The target is an acyl-CoA thioesterase from Halobacteriales, an enzyme of the family that splits acyl-CoA into a free fatty acid and coenzyme A. The chain used here may be one domain of a longer protein. The binder is a minibinder of 93 residues.

Target sequence: MSADTYTYTIDVRFRDLDPRSHANHAVYISYCEQAKAALFEEVLTVSLADAPTVVRSLDIEYERAVTLGDRIEVAIGVGHLGRTSYALEYDLGVEDERVATARTMSVRLDSEGTPEPLPDSWRERLGPYHDEA

Starting binder sequence: GRHRYGVRINLNPKSFPMTEEEAFELARDTVKIIKKNYDPDDEVEFLVRVPYRSKDGKIGTLVFEADNDPESIKLIAREEGEGSLSVWDSFDN

Predicted starting complex, target first:
Amino acid sequence: MSADTYTYTIDVRFRDLDPRSHANHAVYISYCEQAKAALFEEVLTVSLADAPTVVRSLDIEYERAVTLGDRIEVAIGVGHLGRTSYALEYDLGVEDERVATARTMSVRLDSEGTPEPLPDSWRERLGPYHDEA
Amino acid sequence: GRHRYGVRINLNPKSFPMTEEEAFELARDTVKIIKKNYDPDDEVEFLVRVPYRSKDGKIGTLVFEADNDPESIKLIAREEGEGSLSVWDSFDN
């Protein structure tokens, strides 16, 4: 049985493009972050700005350029749910064509900056998006 | 409270091999974006890997380092072969 994916749509803004009409590749990461924030609000019911979590690694693979007028669909799945860490997997597409994929590994921290276990609520709410083999 | 930790970033433009200058700009811009997620008082070190084509035609990796100031970014190494860090190997062991 396939896990769910969380989807979020972003319109490419003029300010996202360089003067040569190509989206800056770094901006794709901002798209991932916007989608992550939406997932946190809708699925975890917390503001990402207030969540005690940090990204510890990011991997991104760029397939195609995006331009003004494109609508990017960001699909998020959960690739890993560890004791203190979790991985999000991103698929960025425009009109059913992949433009990039990304994966982050993040860690939940306590007030002292030390890794702490994910709350049961996070495991329960992220579980449907986690594809257990 | 101030915290200290490292962030590892692998950027892979498989369809558009980068020049060294383009890799530097991508790495710097990426650090600028990611840094916004951390408390300004945190001490964060960024290690950014970007594949490139080496002089002998093999895929290599440029390695950049930056601290809390994204303008501190600098090239610190040129690695041959596979340069990506496995996310799973680093964080739950």
């Amino acid at each position: 049985m396939s896990a769910d994916t969380y989807t979020y749509t972003i319109d490419v803004r003029f300010r996202d493009l360089d003067p040569r009409s190509h989206a800056n590749h770094a901006v794709y990461i901002s798209y991932c972050e916007q989608a992550k924030a939406a997932l946190f609000e809708e699925v975890l019911t917390v503001s990402l700005a207030d969540a005690p979590t940090v990204v510890r690694s990011l991997d991104i693979e760029y397939e195609r350029a995006v331009t003004l007028g494109d609508r990017i669909e960001v699909a998020i799945g959960v690739g890993h749910l560890g004791r203190t860490s979790y991985a999000l997997e991103y698929d960025l597409g425009v009109e059913d064509e992949r433009v990039a994929t990304a994966r982050t590994m993040s860690v939940r921290l306590d007030s002292e900056g030390t890794p702490e276990p994910l709350p049961d609520s996070w495991r329960e709410r992220l579980g449907p998006y986690h594809d257990e083999a | 409270g101030r915290h200290r930790y490292g962030v590892r970033i692998n950027l892979n433009p498989k369809s558009f091999p980068m020049t060294e200058e383009e890799a530097f700009e991508l790495a710097r811009d990426t650090v600028k974006i990611i840094k916004k997620n951390y408390d300004p008082d945190d001490e964060v070190e960024f290690l950014v890997r970007v594949p490139y084509r080496s002089k002998d035609g093999k895929i290599g990796t440029l390695v950049f380092e930056a601290d809390n100031d994204p303008e501190s970014i600098k090239l610190i190494a040129r690695e041959e072969g596979e340069g990506s860090l496995s996310v799973w190997d680093s964080f739950d062991n």

The site on the target combines a helix, a strand and a few loop residues. The helix offers H25, A26, I29, S30 and E33. The strand runs from T53 to Y62 and mixes greasy residues (V54, V55, L58, I60) with charged ones (R56, D59, E61). Loop residues N24, E63, L109, E112 and G113 fill in the edges. The starting binder lays its first strand, around residues 5 to 13, along the target's strand, with backbone hydrogen bonds to R56, L58, I60 and Y62. Its first helix, around residues 26 to 37, covers the target's helix, and residues near both ends of its chain add contacts at the rim.

Both the structures and the outcomes below are computed from modelled complexes, not measured, so whether any of these designs binds in reality is unknown. Each variant is compared with the template, the best design so far, which at first is the starting binder.

What does I33V + V87A do, trimming one side chain in the binder's first helix and another in a distant loop?

Result: by the score, this variant is level with the template, which stays as it is. In the template, I33 sits against the target's A26; V33 touches I29 instead. V87 has only a marginal contact with S57, D59 and M105, and A87 has none. Y5 also loses its contact with V54. Valine is only slightly smaller than isoleucine and just as greasy, which probably explains why so little changes.

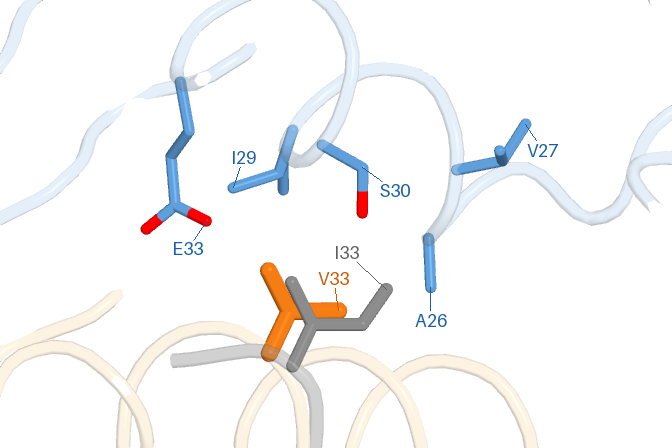
I33V on the binder's helix (old side chain gray, new one orange), near A26, V27, I29, S30 and E33 of the target (blue). Only one of the repeated predictions is pictured each time, with dashes for its possible hydrogen bonds; the description keeps to bonds found in a majority of the models.

How does the template respond to T30V + N37Q, two swaps on the face of the first helix that looks toward the target?

Result: the variant is superior by the score, and it becomes the template. T30 touches I29 of the target, while V30 reaches both A26 and I29. N37 hydrogen-bonds to E33; Q37 keeps that bond and adds contact with V55. Y5 again loses V54. Valine has no hydroxyl, so it is likely a more natural neighbour for alanine and isoleucine, but the swaps arrive together and neither can be given the credit.

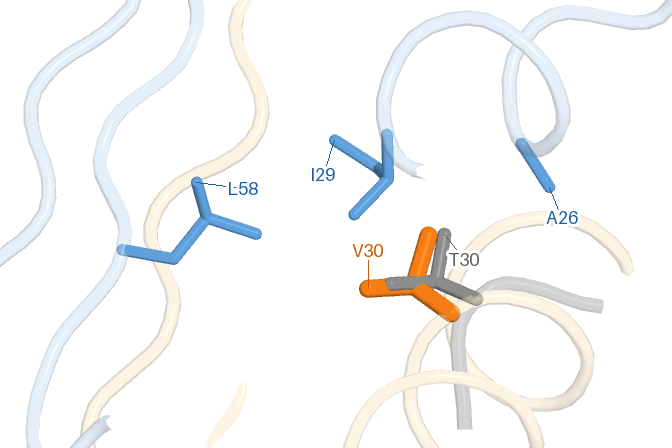
T30V on the binder's helix, near A26, I29 and L58 of the target.

What follows from F16Y + V87S, which puts a hydroxyl on a loop aromatic and a small polar residue at position 87?

Result: the modelled interface neither improves nor deteriorates overall, and the template is kept. F16 lies against H25, Y62, E63, R64 and A65. Y16 holds most of that surface, gives up E63, and gains side-chain hydrogen bonds to the backbone of R64 and A65. S87 loses a contact that was marginal already. Tyrosine is close to phenylalanine in size and shape, so a similar prediction is reasonable.

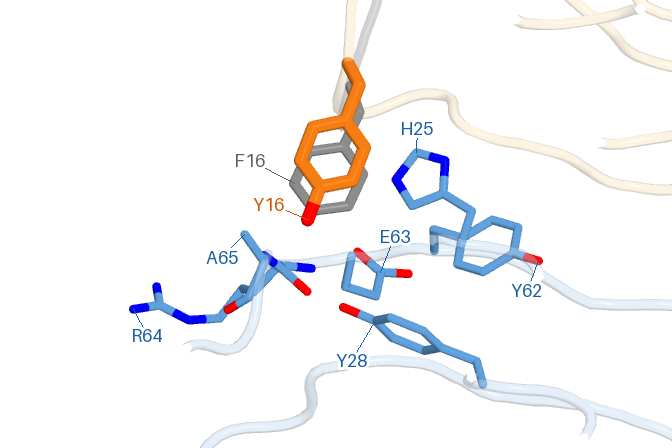
F16Y in the binder's loop, near H25, Y28, Y62, E63, R64 and A65 of the target.

Does the first strand need a large side chain at position 9? The variant is I9A + S84T, the second swap being in a loop.

Result: there is no real change by the score, and the template stands. I9 rests on L58 of the target, and A9 still does, with a much smaller side chain. Neither S84 nor T84 has a steady contact with the target. Alanine is small but still nonpolar, which may be enough beside a leucine.

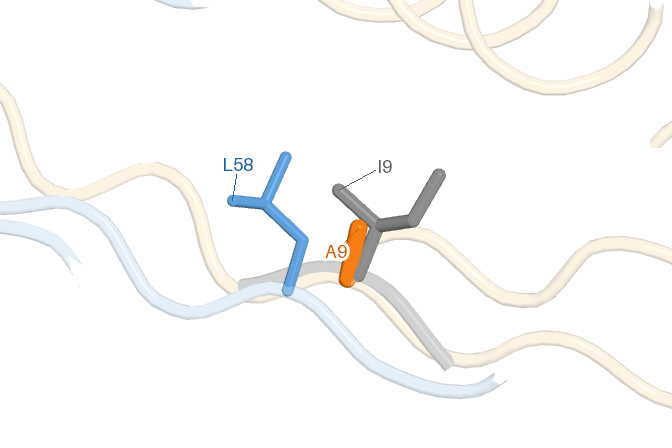
I9A on the binder's first strand, near L58 of the target.

What if the loop aromatic is replaced by a charged residue, along with its neighbour? The variant is F16E + P17K.

Result: this variant is superior by the score and becomes the new template. The contacts do not explain why. F16 covers H25, Y62, E63, R64 and A65, whereas E16 touches nothing steadily, and position 17 has no steady contact before or after. S15 also gives up E63. The one gain is next door, where the backbone of K14 now pairs with that of Y62. Charged side chains are usually more at ease in water than phenylalanine or proline, which may help at this rim, but that is a guess, and the two swaps are not separated.

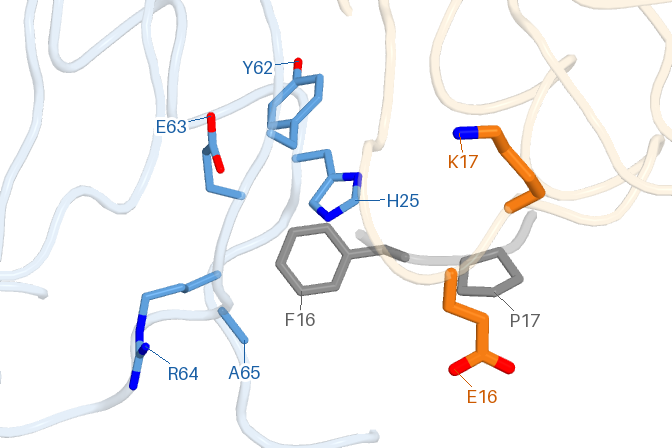
F16E and P17K in the binder's loop, near H25, Y62, E63, R64 and A65 of the target.

Can position 3, in the binder's opening loop, take a longer basic residue? The variant is H3R + P13V, the second swap lying at the end of the first strand.

Result: the score barely moves, and the template remains. The side chain of H3 hydrogen-bonds to the backbone of E112 and rests on E112 and G113. R3 keeps both neighbours but bonds to the backbone of S111 instead. V13 gains contact with H25 and Y62, while L11 loses I60 and M18 loses H25. Histidine and arginine are both polar and able to hydrogen-bond, which fits the even outcome.

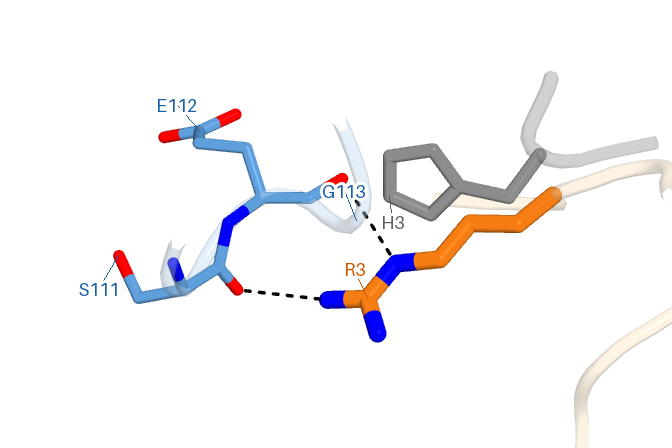
H3R in the binder's opening loop, near S111, E112 and G113 of the target.

How much does N12 contribute through its side chain? Here the variant is N12S + F46W, with position 46 on the binder's second strand.

Result: the modelled interface deteriorates, and the template is kept. The listed contacts give no reason. S12 retains the backbone pairing with I60 and Y62 and still touches E61, just as N12 does. Position 46 has no steady contact with the target in either form, and W88 even gains one with R103. The cause could lie within the binder itself, but nothing here shows it.

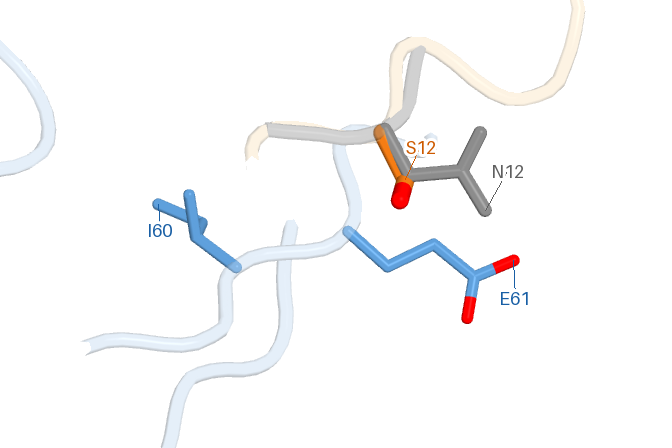
N12S on the binder's first strand, near I60 and E61 of the target.

What does H3R do in different company? This variant is H3R + G6A, with G6 on the first strand.

Result: once more the variant matches the template by the score, and the template stays. R3 now touches only G113, losing E112 and the hydrogen bond to its backbone. G6 offers a backbone hydrogen bond to R56; A6 barely reaches that residue. The prediction seems to tolerate these losses. Alanine adds only a methyl group to glycine, so the disturbance is probably small.

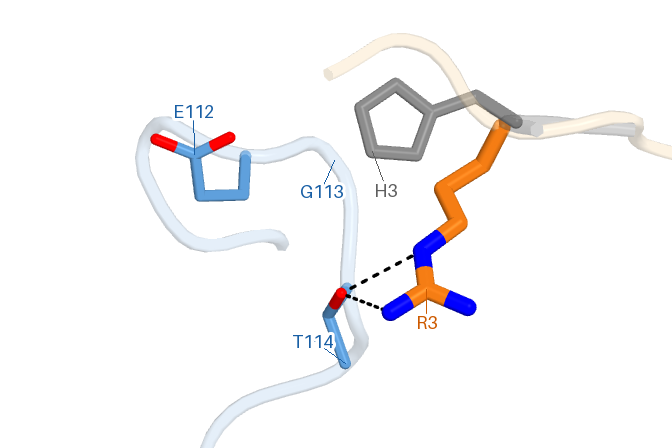
H3R in the binder's opening loop, near E112, G113 and T114 of the target.

What happens when acids enter at two positions near the target's strand? The variant is V7D + Y38E.

Result: it is far inferior by the score, so the template is retained. V7 sits against R56, and D7 still does. Y38 rests on V54 and hydrogen-bonds through its side chain to the backbone of V55; E38 keeps V54 but loses that bond. H3 loses all its contacts with E112 and G113. A charged glutamate is likely a poor stand-in for an aromatic ring beside a valine, though V7D may share the blame.

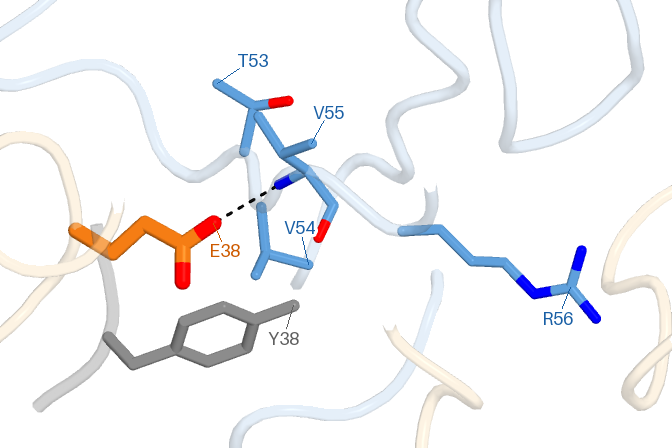
Y38E in the binder's loop, near T53, V54, V55 and R56 of the target.

Is there room for a bulkier side chain in the middle of the first strand? The variant is L11W + M18Q.

Result: the predicted binding is much worse, and the template holds its place. L11 touches I60, but W11 turns up against H25 and Y62 instead. M18 rests on H25, and Q18 has no steady contact. H3 again loses E112 and G113. Tryptophan is far larger than leucine and probably does not fit the space leucine occupies, though the loss of M18 may count too.

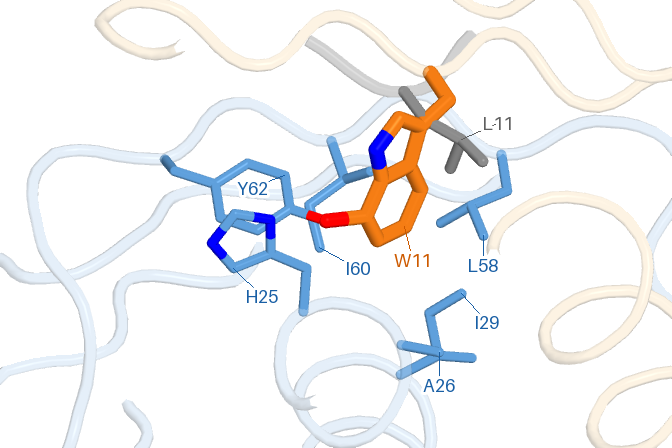
L11W on the binder's first strand, near H25, A26, I29, L58, I60 and Y62 of the target.

What does V30T + Q37N do, restoring the starting binder's residues at both helix positions?

Result: the score hardly distinguishes this variant from the template, which is kept. V30 touches A26 and I29, while T30 keeps only I29. Q37 rests on V55 and bonds through its side chain to that residue's backbone; N37 returns to a hydrogen bond with E33. Nearby, Y5 swaps its bond to the backbone of G113 for contact with R56, D29 gains a hydrogen bond to N24, and V7 and I33 each lose a contact. Threonine and valine are similar in size, so either may serve. The advantage seen earlier for V30 and Q37 is therefore not firm in this later template.

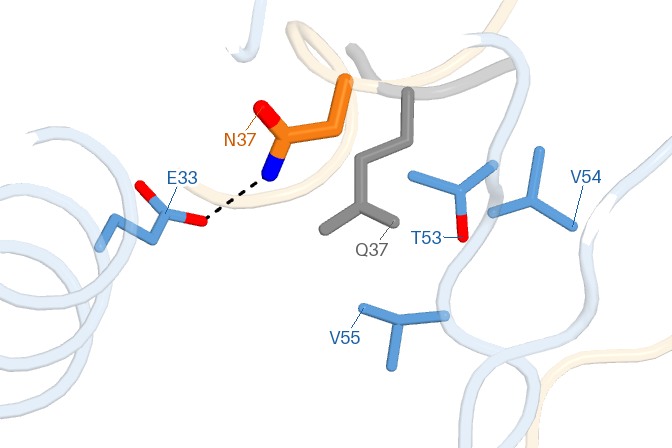
Q37N at the end of the binder's helix, near E33, T53, V54 and V55 of the target.

How does the first strand take a charge at position 9 and a greasy residue at position 12? The variant is I9D + N12L.

Result: it is far inferior by the score, and the template stays. The whole binder shifts in the model. I9 sits on L58, but D9 has no steady contact. N12 pairs through its backbone with I60 and Y62, whereas L12 moves to H22 and A65, with a backbone hydrogen bond to R64. H3 loses its contacts, and new ones made by K14, S15 and K17 do not compensate. Aspartate is charged and L58 is greasy, a likely mismatch given that the nonpolar I9A is tolerated. N12L may contribute as well.

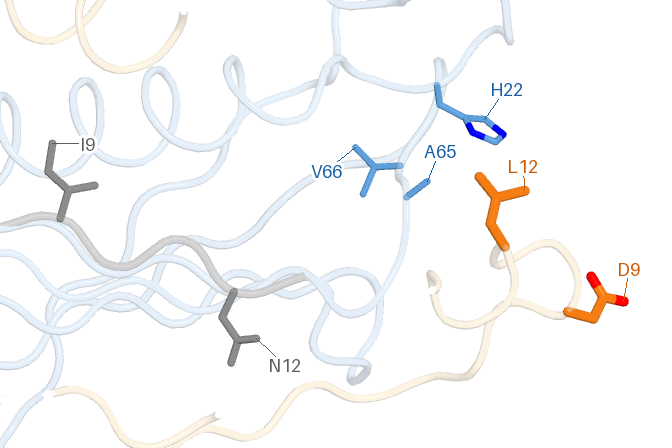
I9D and N12L, with the old binder laid onto the new pose, near H22, A65 and V66 of the target.

What if the helix gains an aromatic ring while the closing loop loses one? The variant is L26F + F91D.

Result: the modelled interface deteriorates badly, and the template is unchanged. L26 rests on H25 and A26; F26 keeps both and adds Y62. F91 lies against R56, while D91 scarcely touches R56 and S85. On contacts alone, the helix swap looks harmless and the loop swap looks costly, but the pair is never split. Putting a charge where a greasy ring sits may be part of the problem.

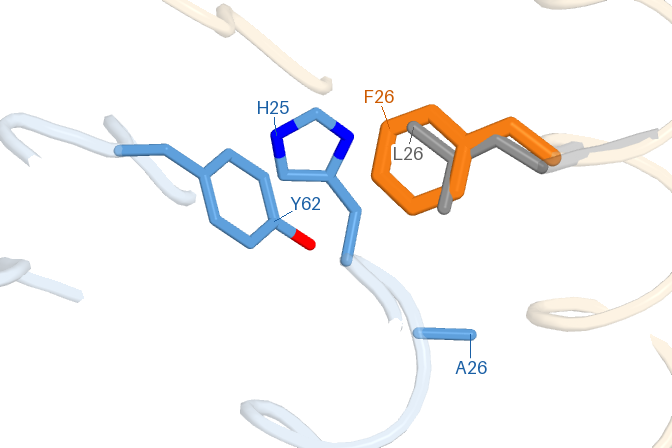
L26F on the binder's helix, near H25, A26 and Y62 of the target.

Does arginine do the work of lysine at position 14, and can the helix hold a tyrosine at 33? The variant is K14R + I33Y.

Result: this one is inferior by the score, so the template remains. K14 forms salt bridges with E61 and E63; R14 keeps the first, loses the second, and retains the backbone pairing with Y62. I33 sits on A26 and I29, but Y33 moves to S30 and E33. A new hydrogen bond from D92 to H80 does not rescue the prediction. Tyrosine is bulkier and more polar than isoleucine, so it probably suits this greasy patch less well.

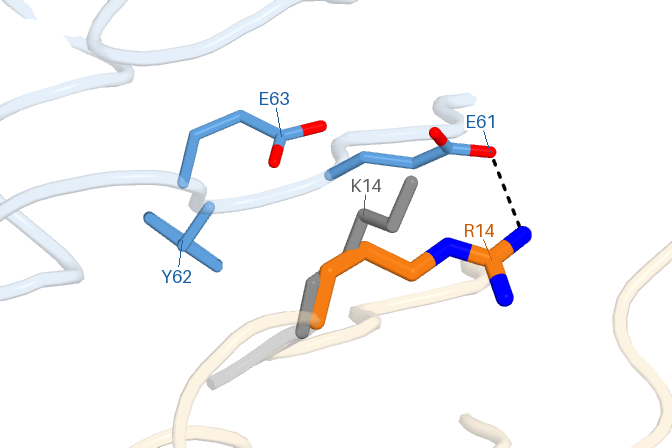
K14R in the binder's loop, near E61, Y62 and E63 of the target.

Can a salt bridge replace an aromatic residue at the start of the first strand? The variant is Y5D + L11T.

Result: the variant is inferior by the score, and the template is kept. Y5 rests on L109 and bonds through its side chain to the backbone of G113. D5 gives up both and forms a salt bridge with R56. T11 still touches I60, as L11 does, and H3 loses E112 and G113. Aspartate has no ring to cover L109, which may be why the new salt bridge is not enough.

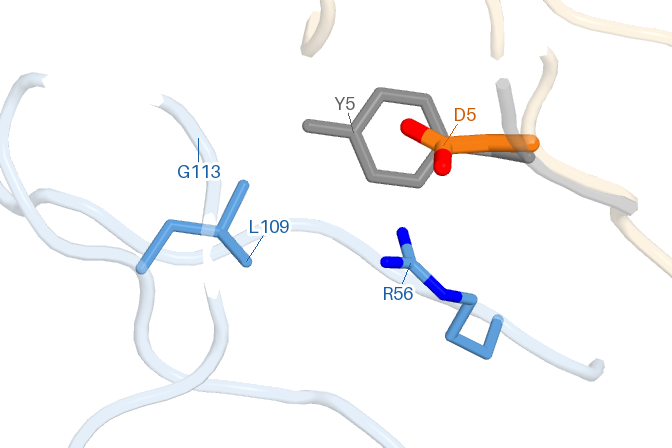
Y5D on the binder's first strand, near R56, L109 and G113 of the target.

What becomes of position 14 if its charge is reversed? The variant is K14E + Q37G, the second swap removing a whole side chain from the end of the helix.

Result: the prediction stays about where it was, and so does the template. K14 has salt bridges to E61 and E63 and a backbone pairing with Y62. E14 loses them all, but hydrogen-bonds to H25 and still touches Y62 and E63. Q37 has its contacts with V55, while G37 barely meets T53 and V54. N12 and I34 pick up contacts with I60 and V55. The bond to H25 may offset some of what the lysine loses.

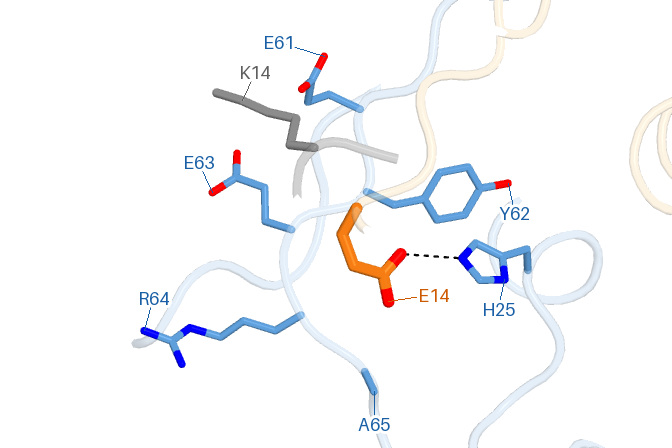
K14E in the binder's loop, near H25, E61, Y62, E63, R64 and A65 of the target.

How does the closing loop fare with a greasy residue that is not aromatic? The variant is F91L + N93Q.

Result: it is on a par with the template, which stands. F91 rests on R56, but L91 only brushes R56 and S85. Q93 gains a backbone pairing with R83, and W88 gains A87, R103 and T104, while V7 loses R56 and Q37 loses its bond to V55. Leucine remains nonpolar, unlike the aspartate tried here before, and that may matter more than the ring.

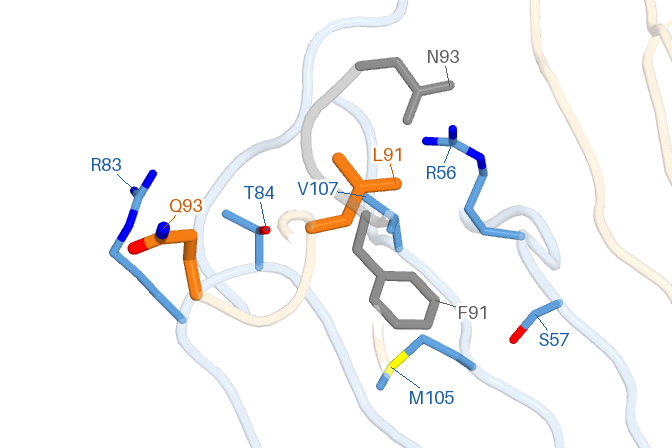
F91L and N93Q in the binder's closing loop, near R56, S57, R83, T84, M105 and V107 of the target.

Does N10 need its polar side chain? The variant is N10V + D29F, pairing a strand swap with one on the helix.

Result: the modelled interface deteriorates, and the template is not replaced. N10 pairs through its backbone with L58 and I60 and hydrogen-bonds to D59. V10 keeps the pairing and still touches D59, but the hydrogen bond is gone. D29 barely meets N24 and A26; F29 rests on A23, and L26 gains Y62. Valine's side chain cannot hydrogen-bond to an aspartate, a plausible cost, though D29F may add to it.

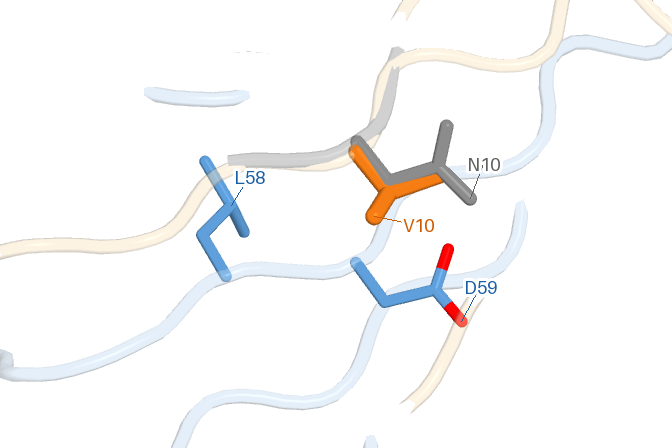
N10V on the binder's first strand, near L58 and D59 of the target.

The best design overall is the template that comes out of F16E + P17K. It differs from the starting binder by T30V, N37Q, F16E and P17K, and its predicted binding is better than the start's.

Final binder sequence: GRHRYGVRINLNPKSEKMTEEEAFELARDVVKIIKKQYDPDDEVEFLVRVPYRSKDGKIGTLVFEADNDPESIKLIAREEGEGSLSVWDSFDN

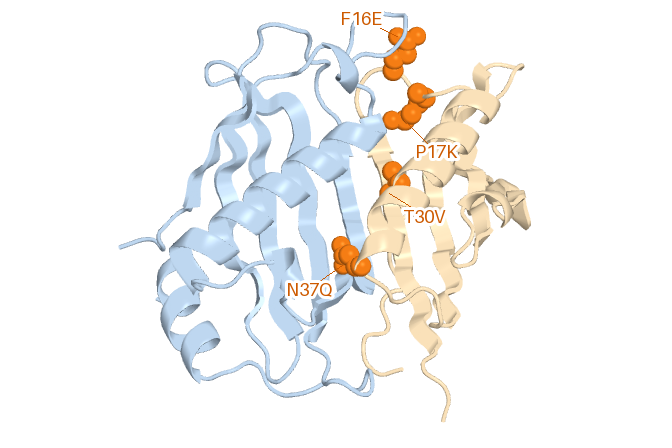
The final complex, with the target in pale blue, the binder in pale orange, and the side chains that differ from the start as orange spheres.

What does this target want from a binder? The predictions favor a first strand that lies along R56 to Y62, held by backbone hydrogen bonds from R8, N10 and N12. On that strand, position 9 should be nonpolar to suit L58: isoleucine and alanine are both accepted, while the variant with aspartate fares far worse. Position 10 seems best as asparagine, beside D59, and position 11 as leucine, against I60, since tryptophan and threonine both appear in losing variants. Position 12 also looks best left as asparagine, though the contacts do not say why. Y5 appears worth keeping for L109 and G113.

On the helix, the small greasy patch of A26 and I29 suits modest nonpolar side chains at 30 and 33. Valine works at both, threonine is tolerated at 30, and tyrosine at 33 appears in a losing variant. Position 37 is forgiving. At the edges, Y38 looks valuable beside V54 and V55, and position 91 accepts phenylalanine or leucine but probably not aspartate. Position 3 takes histidine or arginine, and position 14 takes lysine or even glutamate. Position 16 does not need its aromatic ring, and charge at 16 and 17 together is favored.

The main things to avoid are acids facing the greasy parts of the strand and oversized side chains where leucine or isoleucine already fits. Most of this advice rests on swaps made in pairs, so each single-position lesson is a lead to test, not a settled rule.